Reshaping a small helical binder for a DUF1573 protein

The binder covers a patch of beta strands and neighboring loops on a DUF1573 domain-containing protein from Flavobacteriaceae, a surface that mixes charged, polar and oily side chains. It is an 85-residue minibinder that meets this patch with its first two helices. Every structure here is a computer model, and every effect on binding is a judgment drawn from such models, with nothing measured.

The target sequence: MKIILFLCLLPVLIWGQTKDNIDLIELEIKNRKYNFGNVKQDTLISKTFILKNVSKKDIALNMSSTSCICTEAKLNKNKLAPNEEAKLIMKFDTTGKIGESKVYAIIDSNTEQQFYRFLIFGNVIKKE

The starting binder: SNSYDKIEKLMDKMFDKLQKMLKEKGVSEKDKKDVMRMFLQMADLVVDNASGDGDDDDDDDEDDKIIDKFLKNFYEYYLALKKQQ

Predicted starting complex, target first:
Amino acid sequence: MKIILFLCLLPVLIWGQTKDNIDLIELEIKNRKYNFGNVKQDTLISKTFILKNVSKKDIALNMSSTSCICTEAKLNKNKLAPNEEAKLIMKFDTTGKIGESKVYAIIDSNTEQQFYRFLIFGNVIKKE
Amino acid sequence: SNSYDKIEKLMDKMFDKLQKMLKEKGVSEKDKKDVMRMFLQMADLVVDNASGDGDDDDDDDEDDKIIDKFLKNFYEYYLALKKQQ
Repeated sequence: MKIILFLCLLPVLIWGQTKDNIDLIELEIKNRKYNFGNVKQDTLISKTFILKNVSKKDIALNMSSTSCICTEAKLNKNKLAPNEEAKLIMKFDTTGKIGESKVYAIIDSNTEQQFYRFLIFGNVIKKE
Repeated sequence: SNSYDKIEKLMDKMFDKLQKMLKEKGVSEKDKKDVMRMFLQMADLVVDNASGDGDDDDDDDEDDKIIDKFLKNFYEYYLALKKQQ
């Protein structure tokens, strides 16, 4: 039976998967981080990140989480046809913050990588 | 400036490795989201405190092994917390 010979060969194909561990890019994201530098407190930081579907299939995007309630993150759309772009708009309210600050947003998707992390960070200076 | 770059490269590497580990373990979608969220909340403290500029001969193979062991222990800790409910 030729099926038994196939089962013996399958482990080799699985091990070859490490050789074919190619970085398959489905979402093109030119940057995932934004350093806002030094800002005075009570500044609202806003950064827009671009996500482009460079695959041949539809991509679904959803907000997963943010690092704190001081961070608002929204997607302008949740479905991307091939070559379409989505915008992730992150806002960080610096009210009540002083010093080094970092905030994250995580996007969930149907891509192979599935989770994407976005970061804005910088230093908040006391007003006055 | 340069300290932020080094810390964030480590964060990205750990985040990506955790995703790959969870995929290989066949973890449910709910658990993936919960583990990734927990990692994000905890990793800032760990990475910020471990700003050790080893500045040494960074052998990627050794760093990868340390990171993989840490992430495995992190996932097992999550499972232990989950079992309490």

Each step alters the best design so far and is compared with it. Replacements are always in the binder.

If E were changed to K at position 8, would predicted binding suffer? In the first helix, E8 forms salt bridges with the target's K102 and R117 and touches its K33 and L119. Yes, binding is predicted to suffer, and the replacement is dropped. No reliable bound arrangement emerges, probably because a positive side chain now faces positive neighbors.

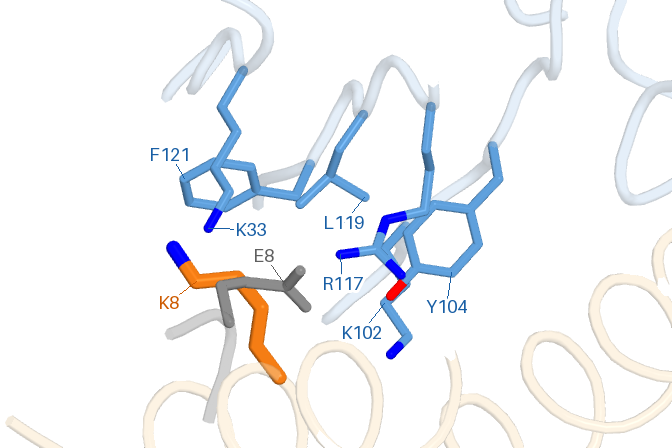
E to K at position 8 near the target's K33, K102 and R117, with the old side chain gray, the new one orange and target residues blue. These views use one predicted model apiece and draw its polar contacts as dashes; a bond that most other predictions lack is treated as absent in the text.

Does Q to R at position 19, with L to F at position 40, hurt binding? Q19 hydrogen bonds to the backbone of the target's F115, while L40, in the second helix, rests on the target's Y104 and I106. Yes, the pair hurts predicted binding and is discarded. The model cannot place this binder with confidence. Either larger side chain might crowd the interface.

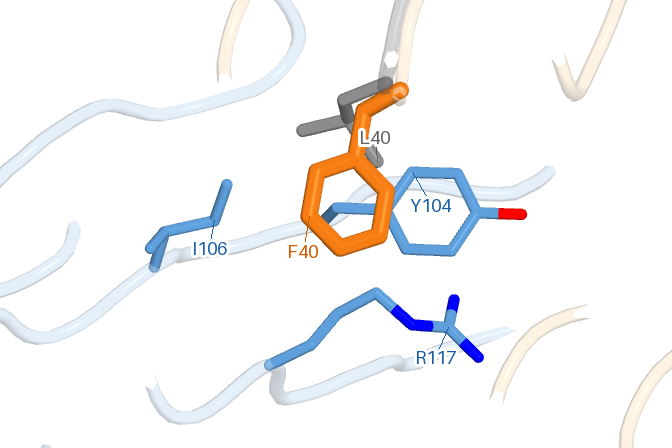
L to F at position 40, laid onto the earlier pose, with the target's Y104, I106 and R117.

True or false: Y to E at position 4, D to E at position 12 and K to Q at position 23 would boost affinity. Y4 touches the target's E100 and F121, D12 pairs with its K33 and R117, and K23 pairs with its E112. False; predicted affinity goes down, and the starting design stays. The docking is uncertain. Losing a ring or a charge pair could be responsible, as could lengthening the acid.

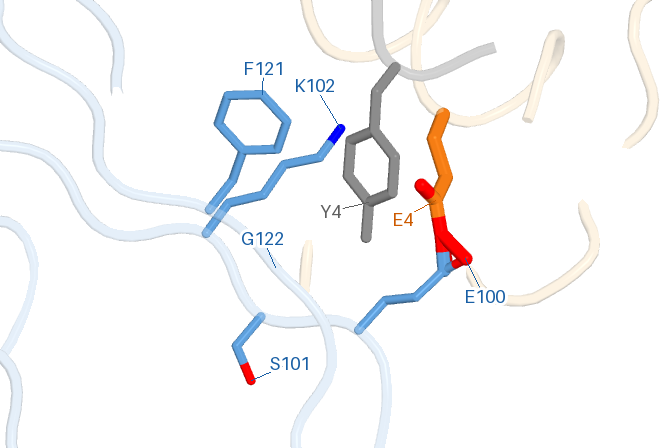
Y to E at position 4, with the target's E100, K102 and F121.

If Q became I at position 19 and A became E at position 43, would binding suffer? Q19 lies against the target's F115, and A43, in the second helix, has no lasting contact. No, predicted binding improves greatly, and this becomes the best design so far. I19 gives up the backbone hydrogen bond but stays against F115, while E43 forms a salt bridge with the target's K102 and a hydrogen bond with its Y104. An oily group beside a ring and an acid beside a lysine both make sense, though neither can take sole credit.

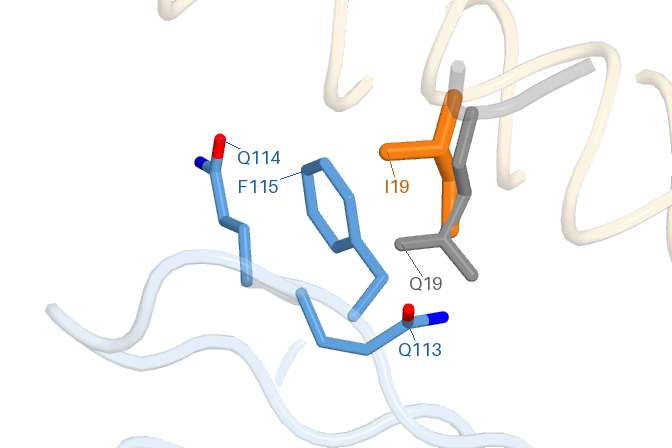
Q to I at position 19, with the target's Q113, Q114 and F115.

Does combining I to T at position 19, R to Q at position 37 and L to W at position 40 hurt binding? I19 touches the target's F115, R37 its S65, and L40 its T66, S67, Y104 and I106. Yes, predicted binding falls sharply, and the set is rejected. With no dependable pose to inspect, a bulky tryptophan and a more polar position 19 are only suspects.

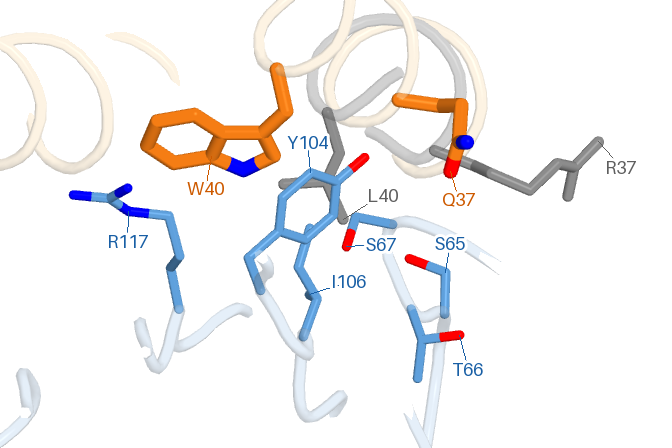
L to W at position 40 and R to Q at position 37, with the target's S65, T66, Y104 and I106.

True or false: E to Q at position 8 and M to H at position 11 would boost affinity. E8 bridges the target's K102 and R117 and now hydrogen bonds to its Y104, while M11 only grazes R117. False; predicted affinity drops steeply, and neither is kept. The binder shifts, with Q8 and H11 making backbone hydrogen bonds to the target's K33 and R117, respectively. Neutralizing position 8 may release an anchor, although the histidine could contribute.

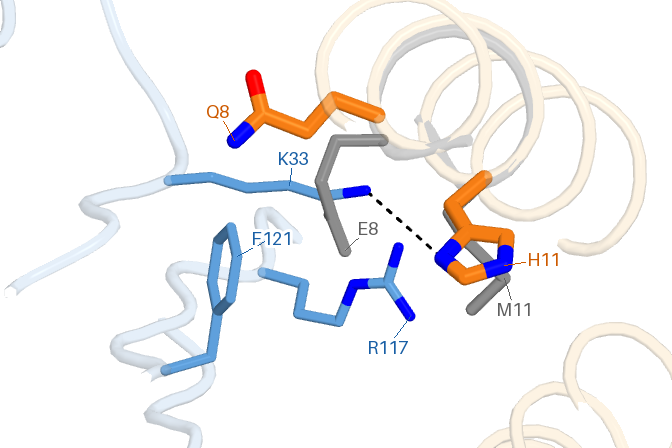
E to Q at position 8 and M to H at position 11, with the old binder laid onto the new pose beside the target's K33, R117 and F121.

If L were changed to Q at position 40, would binding suffer? L40 nestles among the target's T66, S67, Y104 and I106. Yes, predicted binding suffers badly, so leucine stays. The model finds no convincing fit. Glutamine is of similar size but polar, which suggests that this spot needs an oily side chain.

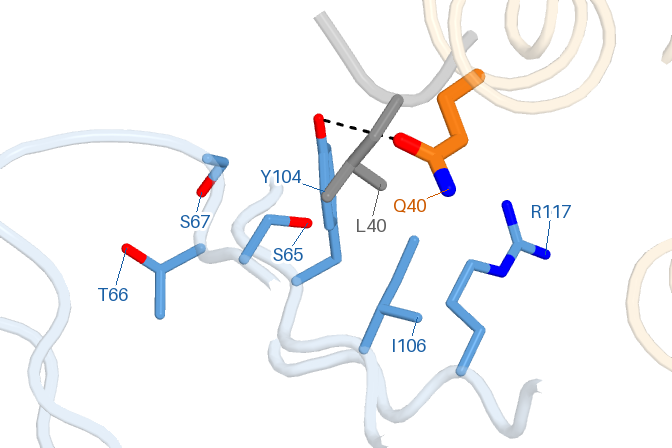
L to Q at position 40, with the target's T66, S67, Y104 and I106.

Does I to T at position 19, with E to L at position 29 and E to I at position 43, hurt binding? I19 touches the target's F115, E29 hydrogen bonds to its Q114, and E43 engages its K102 and Y104. Yes, the predicted loss is large, and all are dropped. The bound position becomes uncertain. Threonine at position 19 again accompanies a loss, but the removed acids might also matter.

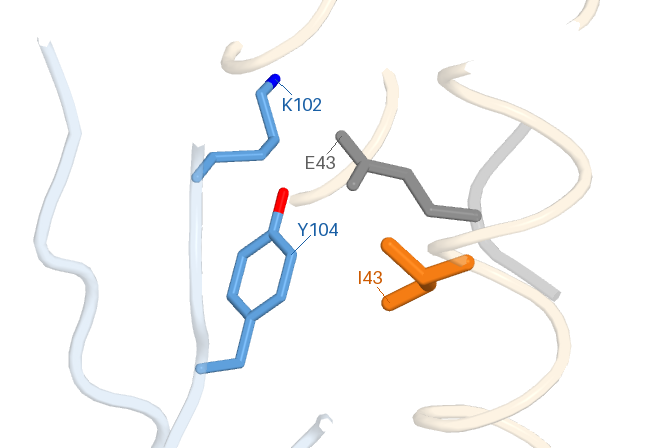
E to I at position 43, with the target's K102 and Y104.

True or false: Y to F at position 4 would boost affinity. Y4 now lies against the target's K102 and F121. True, predicted affinity goes up, and F4 is carried forward. It keeps the same partners, while the binder's E8 settles against the target's Y104 and E43 gains a salt bridge to its R117. The hydroxyl appears unnecessary, and removing it may let the helices seat better.

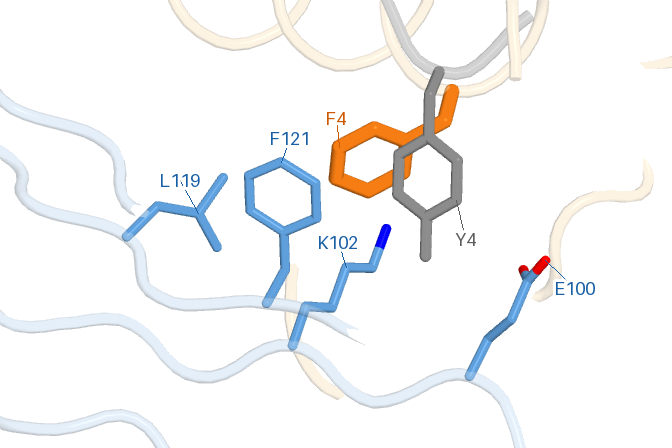
Y to F at position 4, with the target's E100, K102 and F121.

If F became L at position 15, would binding suffer? F15, in the first helix, presses against the target's I106, F115, Y116 and R117. Yes, predicted binding suffers severely, and phenylalanine stays. No trustworthy complex forms in the model. Leucine is oily too, so the ring's size and flat shape probably matter.

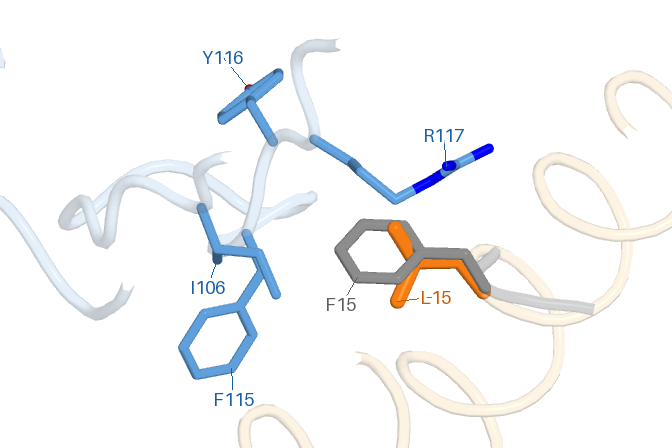
F to L at position 15, laid onto the earlier pose, with the target's I106, F115, Y116 and R117.

Does M to L at position 11 hurt binding? M11 just brushes the target's R117. No, it helps predicted binding, and L11 joins the best design so far. It makes only glancing contact with the target's K102, Y104 and R117, too little to explain the gain. A less flexible side chain may steady the helix.

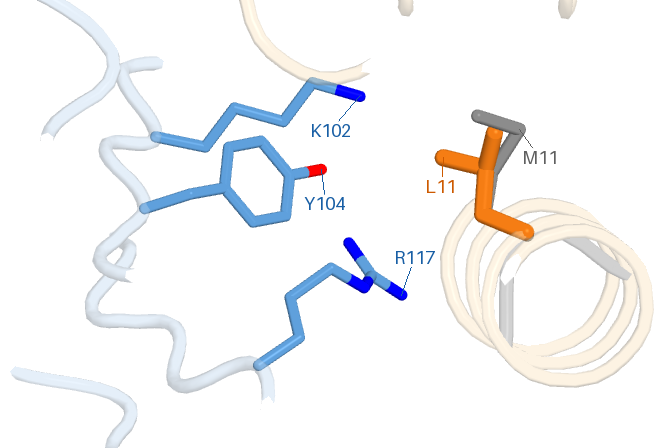
M to L at position 11, with the target's K102, Y104 and R117.

True or false: E to S at position 8, L to A at position 11 and I to V at position 19 would boost affinity. E8 bridges the target's K102 and R117, L11 skims them, and I19 touches the target's Q113 and F115. False; predicted affinity falls a long way, and the set is discarded. S8 and A11 hardly reach the target, and V19 retains only F115. The lost salt bridges and thinner packing are likely causes.

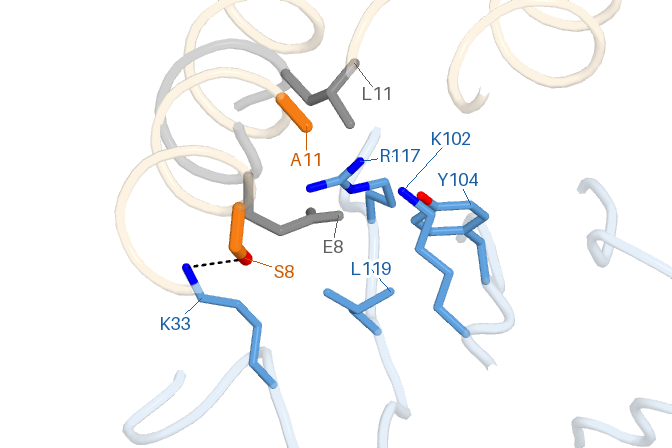
E to S at position 8 and L to A at position 11, with the target's K102, Y104 and R117.

If D became S at position 12, K became F at position 33 and E became P at position 43, would binding suffer? D12 pairs with the target's K33 and R117, the binder's own K33 with the target's D108, and E43 with its R117 and Y104. No, predicted binding holds about steady, and the best design so far is unchanged. S12 hydrogen bonds to R117, F33 leans on the target's S64, and P43 loses touch. These salt bridges seem dispensable here, though gains and losses could be cancelling.

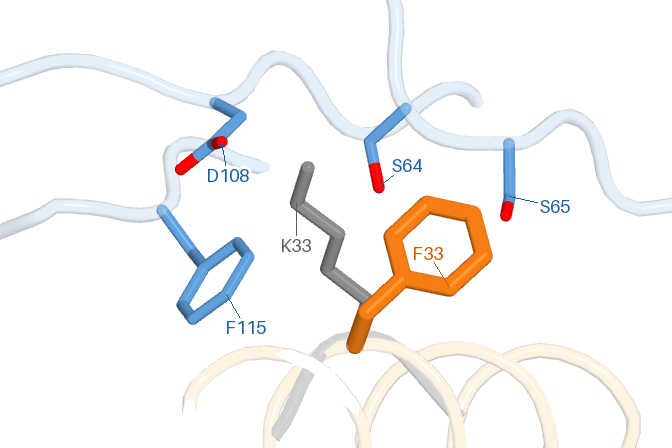
K to F at position 33, with the target's S64, S65, D108 and F115.

Does E to K at position 8 hurt binding in this newer design? E8 holds the target's K102 and R117 and touches its Y104 and L119. Yes, it hurts predicted binding greatly and is dropped. The binder finds no settled placement, consistent with repulsion between like charges.

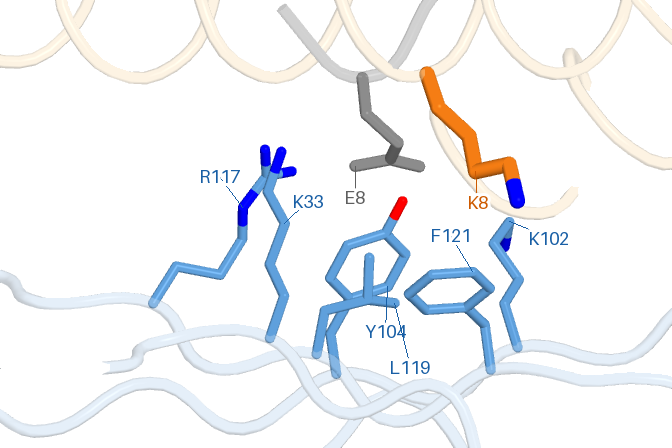
E to K at position 8, with the target's K102, Y104 and R117.

True or false: K to F at position 33, M to F at position 36 and E to K at position 43 would boost affinity. The binder's K33 pairs with the target's D108, M36 rests on its F115, and E43 engages its Y104 and R117. False; predicted affinity plunges, and none is kept. The model offers no credible pose. Since F33 was tolerated in another combination, suspicion falls on crowding at position 36 or a positive charge near the target's R117.

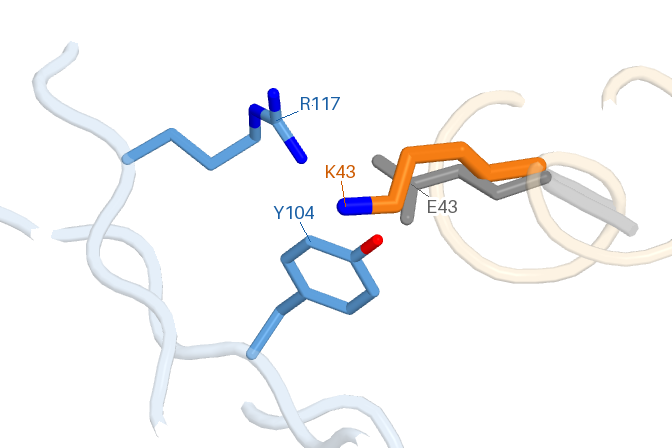
E to K at position 43, laid onto the earlier pose, with the target's Y104 and R117.

If D were changed to F at position 12, would binding suffer? D12 forms salt bridges with the target's K33 and R117. Yes, predicted binding suffers heavily, so aspartate stays. F12 lies against the target's R32, K33, R117 and L119, but the binder's E8 loses its hold on the target's Y104. Given that serine was tolerated in combination, bulk may matter more than the lost charge.

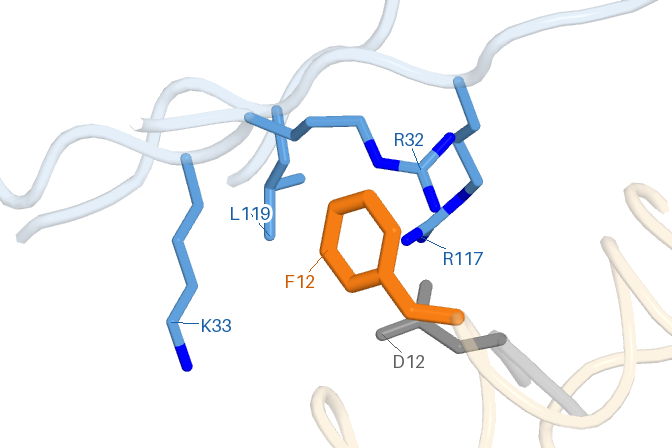
D to F at position 12, with the target's R32, K33, R117 and L119.

Does D to K at position 16, with D to P at position 44 and Y to F at position 78, hurt binding? D16 hydrogen bonds to the target's Q113, D44 grazes its K102, and Y78, in the third helix, has no regular target contact. No, the combination helps predicted binding, and all are carried forward. K16 only skims the target's I22 and Q113, and P44 and F78 make no steady contact. Elsewhere, the binder's D12 reaches the target's R32, M36 its I106, and Q41 the backbone of its S67. The benefit may be indirect and cannot be assigned to one replacement.

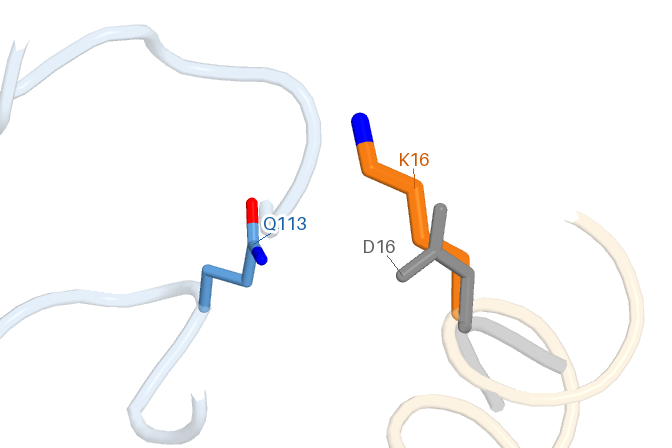
D to K at position 16, with the target's Q113.

True or false: E to D at position 43 would boost affinity. E43 pairs with the target's K102 and rests on its Y104. False; predicted affinity stays about level, and glutamate is retained. The shorter D43 makes no lasting contact, suggesting that this salt bridge adds little at this stage.

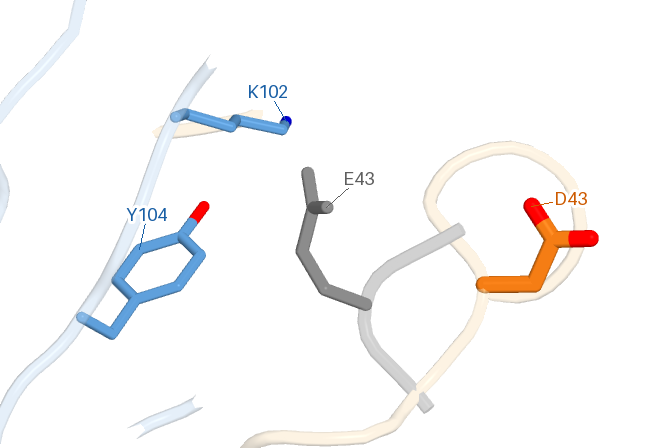
E to D at position 43, with the target's K102 and Y104.

If E became K at position 8 in the current design, would binding suffer? E8 still bridges the target's K102 and R117 and hydrogen bonds to its Y104. Yes, predicted binding suffers greatly, and glutamate stays. Once more no secure docking appears, so gains elsewhere evidently cannot offset the reversed charge.

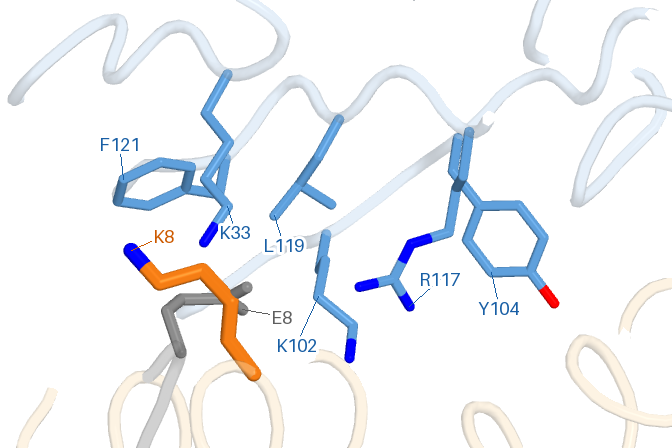
E to K at position 8, with the target's K33, K102, Y104 and R117.

The best design overall carries F4, L11, K16, I19, E43, P44 and F78. It has a confidently modelled interface and is predicted to bind far better than the start.

Its sequence: SNSFDKIEKLLDKMFKKLIKMLKEKGVSEKDKKDVMRMFLQMEPLVVDNASGDGDDDDDDDEDDKIIDKFLKNFYEYFLALKKQQ

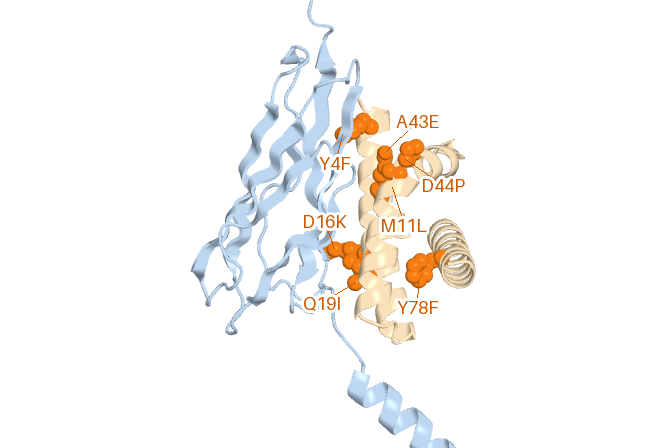
The final complex, with the target pale blue, the binder pale orange and side chains that differ from the start as orange spheres.

For this target, the predictions favor a binder with glutamate at position 8, facing the target's K102 and R117, and phenylalanine at position 15 and leucine at position 40, covering the patch around its Y104, I106 and F115. They also favor phenylalanine at position 4 and leucine at position 11. Isoleucine at position 19 looks suitable, though it is never tested alone. Position 12 seems to suit a small polar or acidic residue, while position 43 can give up its contacts at little predicted cost. The choices to avoid are a positive charge at position 8, a bulky ring at position 12, a smaller side chain in place of the ring at position 15, and a polar one at position 40, where large rings are also suspect.